Seventeen-strand thinking: how a nanobody meets one bacterial surfacePlease discard the line above, which was a false start. The document begins here.

Reading a nanobody interface, one mutation at a time

The target is a cytoplasmic protein from Enterobacterales, the order of bacteria that includes E. coli. The stretch used here may be only one domain of it.

Target sequence: MQGADIQRIAIEAAERLPAAESSYPFGPAHQVYKVCGKVFLLLTVLRGVPIITLKCQPQQAELHRAIYPSITAGYHMNKQHWITVYPGDALSEGLIQQLVGDSYQQVVKGIPASRRPVWVG

The binder is a nanobody, a single antibody domain that reaches its target mainly through three loops, CDR1, CDR2 and CDR3.

Starting nanobody: QVQLVESGGALVQPGGSLRLSCAASGFSVSDYILRWYRQAPGKEREWVAGMLAEIGFTSYEDSVKGRFTISRDDARNTVYLQMNSLKPEDTAVYYCNVEMYRDYWGQGTQVTVSS

Residues are numbered sequentially along each chain, so nanobody numbers may differ from those of standard antibody schemes.

The site on the target is a mostly greasy patch with charge at its edges. P25, F26, V39, L42 and W82 supply the hydrophobic surface, T53 sits among them, and the lysines K34, K38 and K55 offer positive charge. In the starting model, the nanobody's I33, W47, L52, I55 and F57 cover the greasy part. R35 hydrogen-bonds through its side chain to the backbone of the target's P25, while E99 pairs with K34 and E54 with K55.

Everything said here about structure or binding is a computed prediction, not a laboratory measurement. Each candidate is compared with the running best, which at first is the starting nanobody.

What happens if Y32 in CDR1 becomes asparagine? The mutation is Y to N at position 32, and the tyrosine lies against the target's G37 and K38. The candidate is predicted to be neutral, so the running best keeps Y32. N32 makes no steady contact with the target, but elsewhere L52 now reaches F26 and F57 reaches Y75, while E99 loses its packing against K34. These small gains may offset the lost tyrosine contacts.

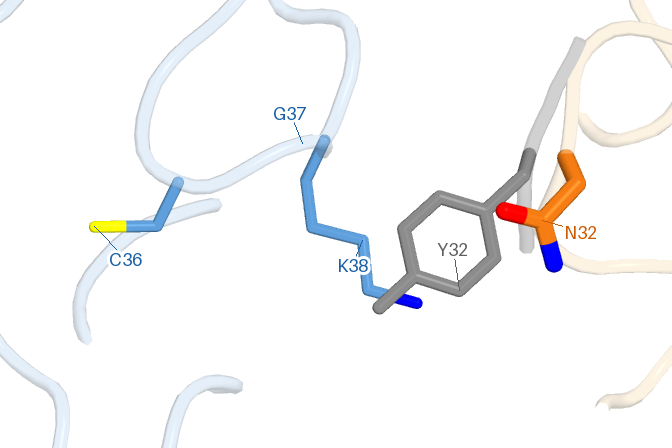
Close-up of Y32N, with the old side chain gray, the new one orange and the target's C36, G37 and K38 blue. Each close-up shows one of several predicted models, with close polar atoms joined by dashes; the text goes by what most predictions agree on, which may be fewer bonds.

Can CDR2 and CDR3 take three mutations together: E to L at position 54, F to Y at position 57 and Y to L at position 101? E54 forms a salt bridge with the target's K55 and touches W82. F57 sits among F26, H30 and L42, and Y101 only grazes G37. The candidate is predicted to bind far more weakly, and the running best stands. The model finds no reliable placement for the new side chains, so there are no new contacts to read. One possible factor is the polar hydroxyl that tyrosine brings to F57's greasy surroundings, but the three mutations can't be separated.

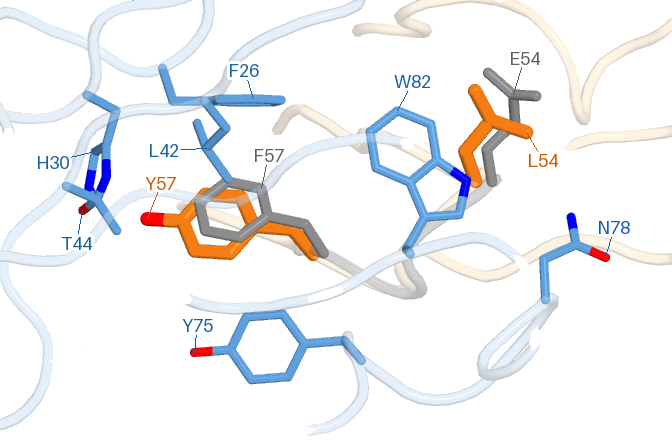
Close-up of F57Y and E54L, with the target's F26, H30, L42, T44, Y75, N78 and W82.

How does the nanobody respond to Y to L at position 32 together with Y to R at position 101? Y32 rests on the target's G37 and K38, and Y101 has only a slight contact with G37. This candidate comes out ahead in the prediction and becomes the running best, carrying L32 and R101 forward. Neither new side chain does more than skim G37. The changes appear nearby: D31 now meets K38, R35 meets F26, and L52 trades V39 for F26. The approach of acidic D31 to basic K38 may help, though the contacts don't show which mutation matters more.

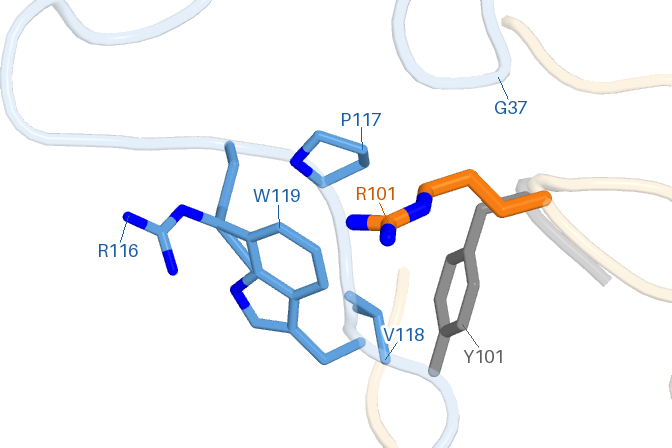
Close-up of Y101R, with the target's G37, R116, P117, V118 and W119.

What do L to N at position 34 and R to K at position 102 do? L34, in CDR1, just brushes the target's F26, and R102, in CDR3, has no steady contact with the target. The pair is predicted to be strongly deleterious, and the running best is unchanged. The model no longer places either residue with confidence. Swapping a greasy leucine for a polar asparagine is the more drastic change, so it may weigh more, but the contacts don't settle the matter.

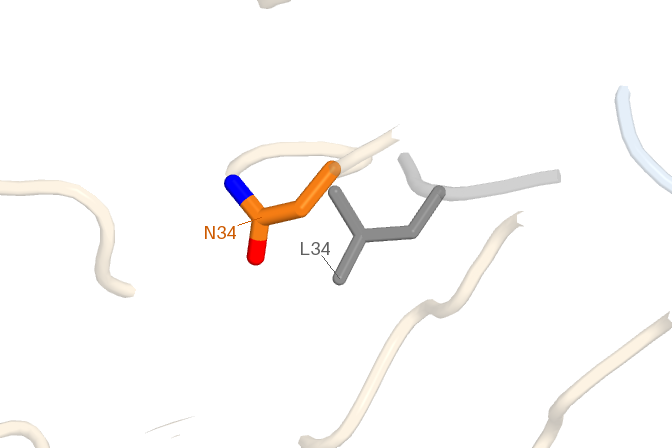
Close-up of L34N, where no target residue is close enough to be drawn.

Is glutamate needed at position 54? Here the only mutation is E to A, which removes the acid that bridges to the target's K55 and touches W82. The candidate is expected to be a stronger binder, and A54 joins the running best. The alanine still lies against W82, and its backbone now hydrogen-bonds to that residue. L32 also gains K38 and I55 gains T53, while R35 loses its packing on P25 and E99 its hydrogen bond to S23. The salt bridge to K55 seems to be worth little here.

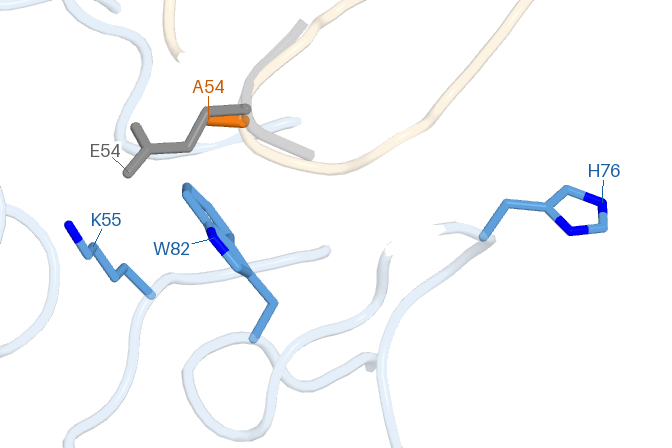
Close-up of E54A, with the target's K55, H76 and W82.

What if L52 in CDR2 becomes asparagine while M100 in CDR3 becomes leucine? L52 nestles against the target's F26, V32 and L42, and M100 makes only light contact with K34 and G37. The candidate is predicted to bind much worse, so both original residues stay. Neither new side chain has a dependable position in the model. Asparagine is polar and L52's neighbors are all hydrophobic, which may explain much of the loss, although M100L could contribute.

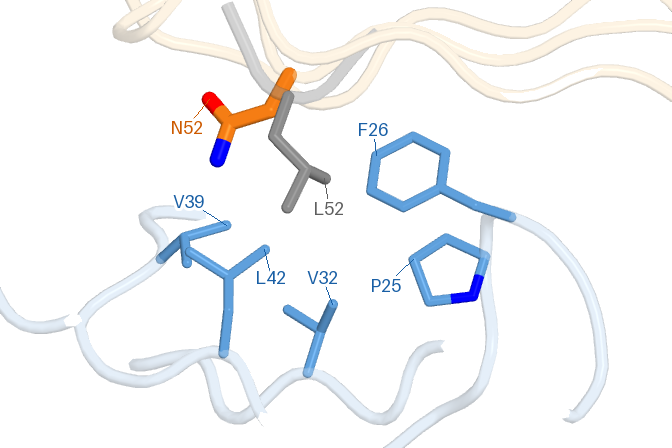
Close-up of L52N, with the target's P25, F26, V32, V39 and L42.

Can the interface absorb F to I at position 57, S to M at position 59 and R to I at position 101? In the running best, F57 touches the target's F26, H30, L42 and Y75. S59 touches F26 and hydrogen-bonds to H30, and R101 lies against C36. The candidate falls far behind in the prediction and is not carried forward. Its new side chains have no confident placement. Isoleucine lacks the aromatic ring that F57 sets among those neighbors, which may matter, but three changes at once leave the cause open.

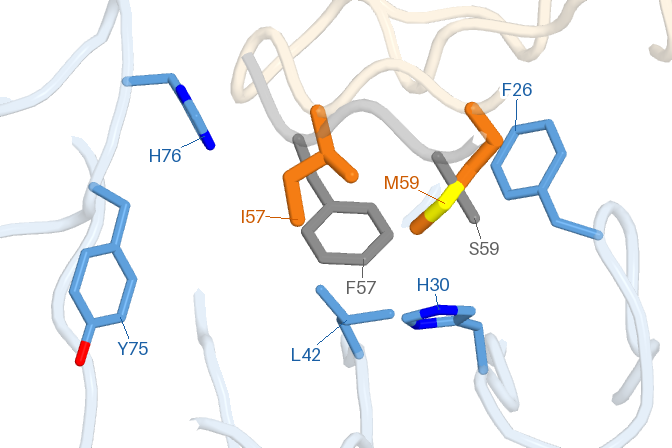
Close-up of F57I and S59M, with the target's F26, H30, L42, Y75 and H76.

What follows from L to Y at position 32, with R to M at both 35 and 101? L32 contacts the target's K38. R35 hydrogen-bonds through its side chain to the backbone of P25 and touches F26, while R101 meets C36. The trio is expected to be a far weaker binder, and the running best holds. The interface is not modelled confidently enough to show what replaces those contacts. Two positive charges disappear together, a plausible source of trouble, but no single mutation can be blamed.

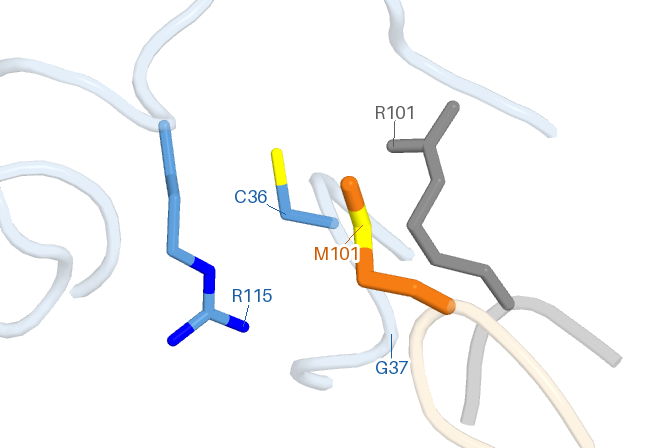
Close-up of R101M, with the target's C36, G37 and R115.

Does R35 have to be arginine? The sole mutation is R to K, at the position that hydrogen-bonds to the backbone of the target's P25 and touches F26. It is predicted to make almost no difference, so the running best keeps R35. K35 retains the hydrogen bond and rests on both P25 and F26. E99 regains its hydrogen bond to S23, while L32 loses K38. Lysine is also long and positively charged, which probably explains why it can stand in for arginine.

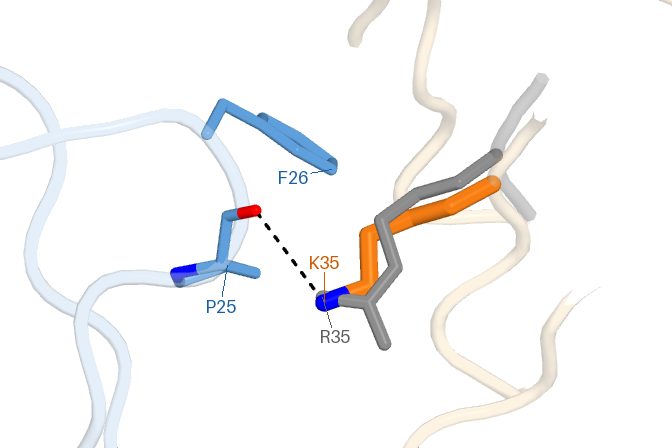
Close-up of R35K, with the target's P25 and F26.

How much side chain do I55 and F57 need? This candidate combines I to V at position 55 with F to M at position 57. I55 covers the target's T53, Y75 and W82, and F57 touches F26, H30, L42 and Y75. The pair is predicted to bind more weakly, and is left behind. V55 keeps only W82, and M57 keeps everything except Y75. E99 gains a hydrogen bond to S23, but L32 loses K38 and R101 loses C36. The reduced cover over Y75 is a likely factor, shared between the two mutations.

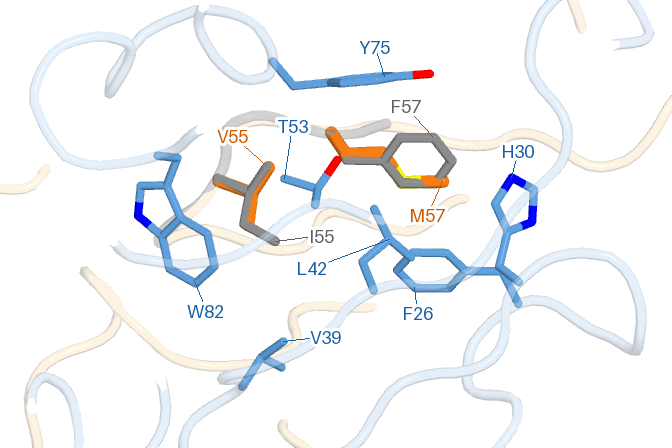
Close-up of I55V and F57M, with the target's F26, H30, V39, L42, T53, Y75 and W82.

Is there room for one more methyl group at position 50? The mutation is G to A in CDR2, where the glycine just grazes the target's F26. On its own, it is predicted to be severely deleterious, and G50 stays. The model gives no confident placement for A50. Since alanine differs from glycine only by that small side chain, tight space is a reasonable inference, though the contacts can't confirm it.

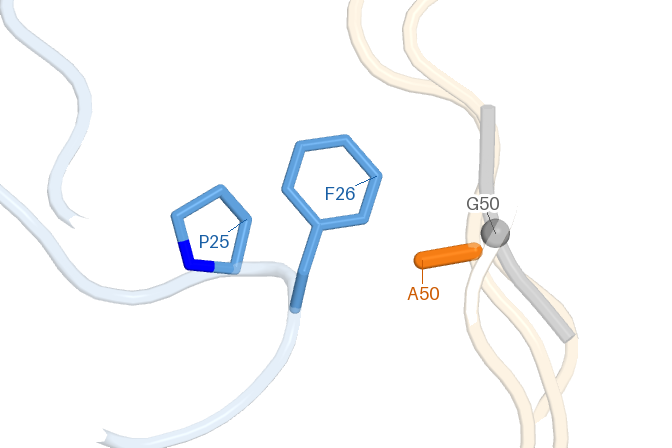
Close-up of G50A, with the target's P25 and F26.

What if position 32 turns acidic and position 54 grows? The mutations are L to E at 32, where leucine touches the target's K38, and A to L at 54, where alanine touches W82 and hydrogen-bonds to it through its backbone. The candidate comes out far behind in the prediction, so L32 and A54 remain. E32 does form a salt bridge with K38, but D31 loses its own bridge to that same lysine. L54 only skims Y75 and W82, without the backbone hydrogen bond. R35 trades F26 for P25, L52 gains V39, and E99 gains a backbone hydrogen bond to K34. The new acid may simply replace one charge pair with another, while the effect of L54 remains mixed in.

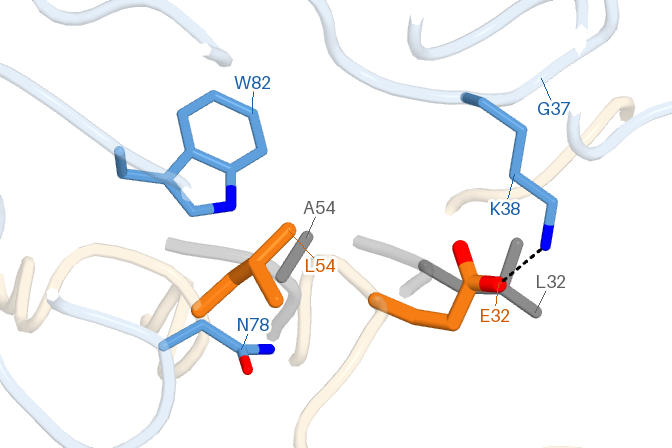
Close-up of A54L and L32E, with the target's G37, K38, N78 and W82.

Would a larger greasy side chain serve at position 52? Here L becomes F, with no other mutation, at a spot that meets the target's F26, V32 and L42. The candidate is predicted to bind far worse, and L52 stays. F52 keeps F26 but exchanges V32 and L42 for V39 and W82. E99 gains contacts with S23 and K34, yet D31 loses K38 entirely and R35 loses F26. Phenylalanine is as hydrophobic as the site could ask for, so its bulk is the likelier problem.

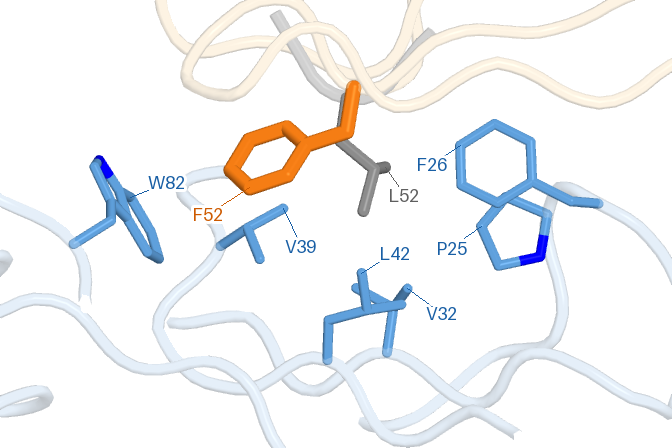
Close-up of L52F, with the target's P25, F26, V32, V39, L42 and W82.

What do A to W at position 54 and S to V at position 59 bring? A54 touches the target's W82 and hydrogen-bonds to it through its backbone, while S59 touches F26 and hydrogen-bonds to H30. Together the mutations are expected to give a much weaker binder, so neither is kept. W54 lies against V39 and W82 but lacks the backbone hydrogen bond, and V59 touches F26 and H30 without a hydrogen bond. F57 gains T44, but D31 and L32 both lose their packing on K38, and L52 loses V32. Tryptophan's size may be what disturbs the neighbors, though V59 could share the blame.

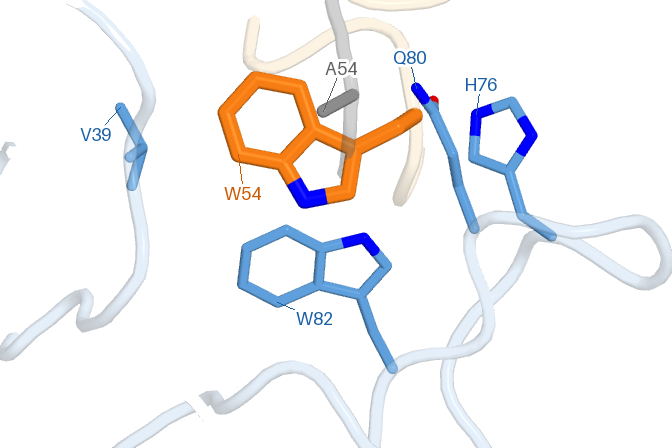
Close-up of A54W, with the target's V39, H76, Q80 and W82.

Can histidine replace leucine at position 52 if R101 also becomes lysine? L52 sits against the target's F26, V32 and L42, and R101 against C36. The candidate is predicted to bind far more weakly, and the running best does not move. Neither replacement is placed with confidence. Histidine is more polar than leucine and so a poor match for those greasy neighbors, which is a plausible reason, but R101K can't be ruled out.

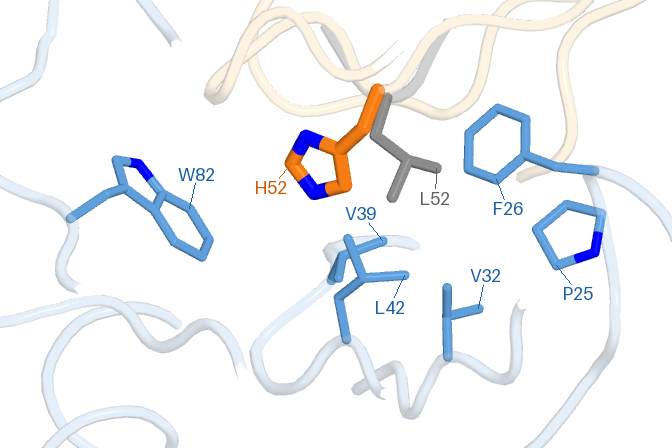
Close-up of L52H, with the target's P25, F26, V32, V39, L42 and W82.

How do L to Y at position 32, R to K at position 35 and L to I at position 52 behave together? L32 touches the target's K38. R35 touches F26 and hydrogen-bonds to the backbone of P25, and L52 meets F26, V32 and L42. The candidate is predicted to bind better, and it becomes the running best with all three mutations. Y32 covers both G37 and K38. K35 rests on P25 and F26 without the hydrogen bond, and I52 swaps V32 for V39. I55 also gains L42, and E99 gains a hydrogen bond to S23. The fuller greasy contact around L42 may help, but the credit belongs to the set.

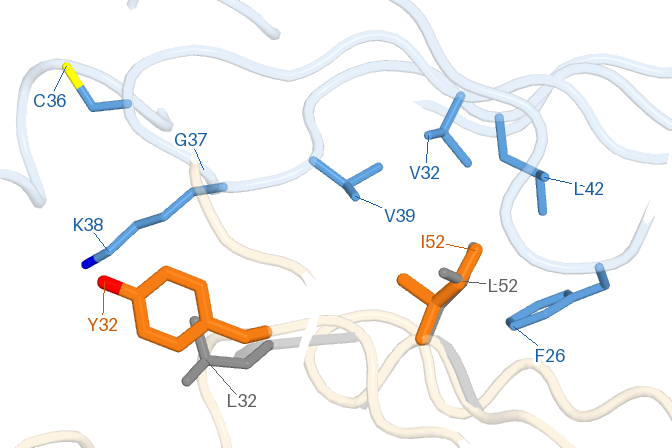
Close-up of L52I and L32Y, with the target's F26, V32, C36, G37, K38, V39 and L42.

What if I55 becomes phenylalanine and E99 becomes isoleucine? I55 now touches the target's L42, T53, Y75 and W82. E99 hydrogen-bonds to S23 and forms a salt bridge with K34. The pair is predicted to be heavily deleterious, and the running best is unchanged. The model offers no confident placement for either new residue. Isoleucine has no charge to offer K34, a likely part of the loss, though I55F may matter as much.

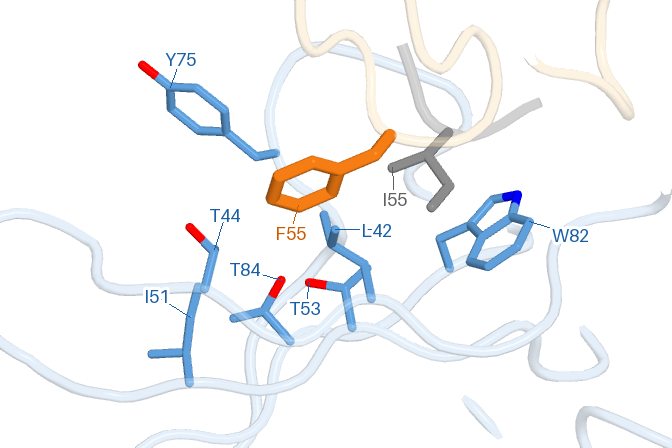
Close-up of I55F, with the target's L42, T44, I51, T53, Y75, W82 and T84.

The overall best is therefore the candidate that brought in Y32, K35 and I52 on top of A54 and R101. It differs from the start at four positions, R35K, L52I, E54A and Y101R, since position 32 has returned to tyrosine. It is predicted to bind far better than the starting nanobody, with a confidently modelled interface.

Final nanobody: QVQLVESGGALVQPGGSLRLSCAASGFSVSDYILKWYRQAPGKEREWVAGMIAAIGFTSYEDSVKGRFTISRDDARNTVYLQMNSLKPEDTAVYYCNVEMRRDYWGQGTQVTVSS

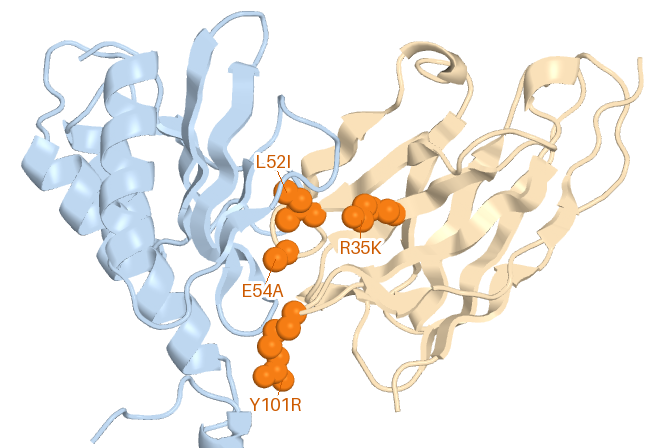
The whole final complex, with the target pale blue, the binder pale orange and the side chains that differ from the start shown as orange spheres.

What does this target want from a binder? The predictions favor a greasy center. The nanobody's I33, W47, I52, I55 and F57 cover the target's P25, F26, V39, L42, T53, Y75 and W82. Position 52 favors a medium-sized aliphatic side chain: phenylalanine alone is predicted to be far worse, and the candidates with asparagine or histidine there also fall far behind. At 55 and 57, isoleucine and phenylalanine are the safest choices, though every alternative was tested alongside other mutations.

Around that center, the predictions favor small residues where the loop comes close. Glycine at 50 is best left alone. Alanine at 54 beats glutamate, while leucine and tryptophan appear only in candidates that do poorly. Serine at 59 keeps a hydrogen bond to H30, and its replacements fare badly, again only in combinations.

At the edges, charge should match the target's lysines. D31 pairs with K38 and E99 with K34, so keeping both acids is sensible, although the evidence for E99 comes from a double mutation. Position 35 accepts arginine or lysine. Position 32 is forgiving, with tyrosine, leucine and asparagine all tolerated in some setting. Arginine at 101 belongs to the best design, but its own contribution is never isolated.

What to avoid, then, is polarity or excess bulk at 52, extra size at 50, and the assumption that every salt bridge pays: the one between E54 and K55 is given up with a predicted gain.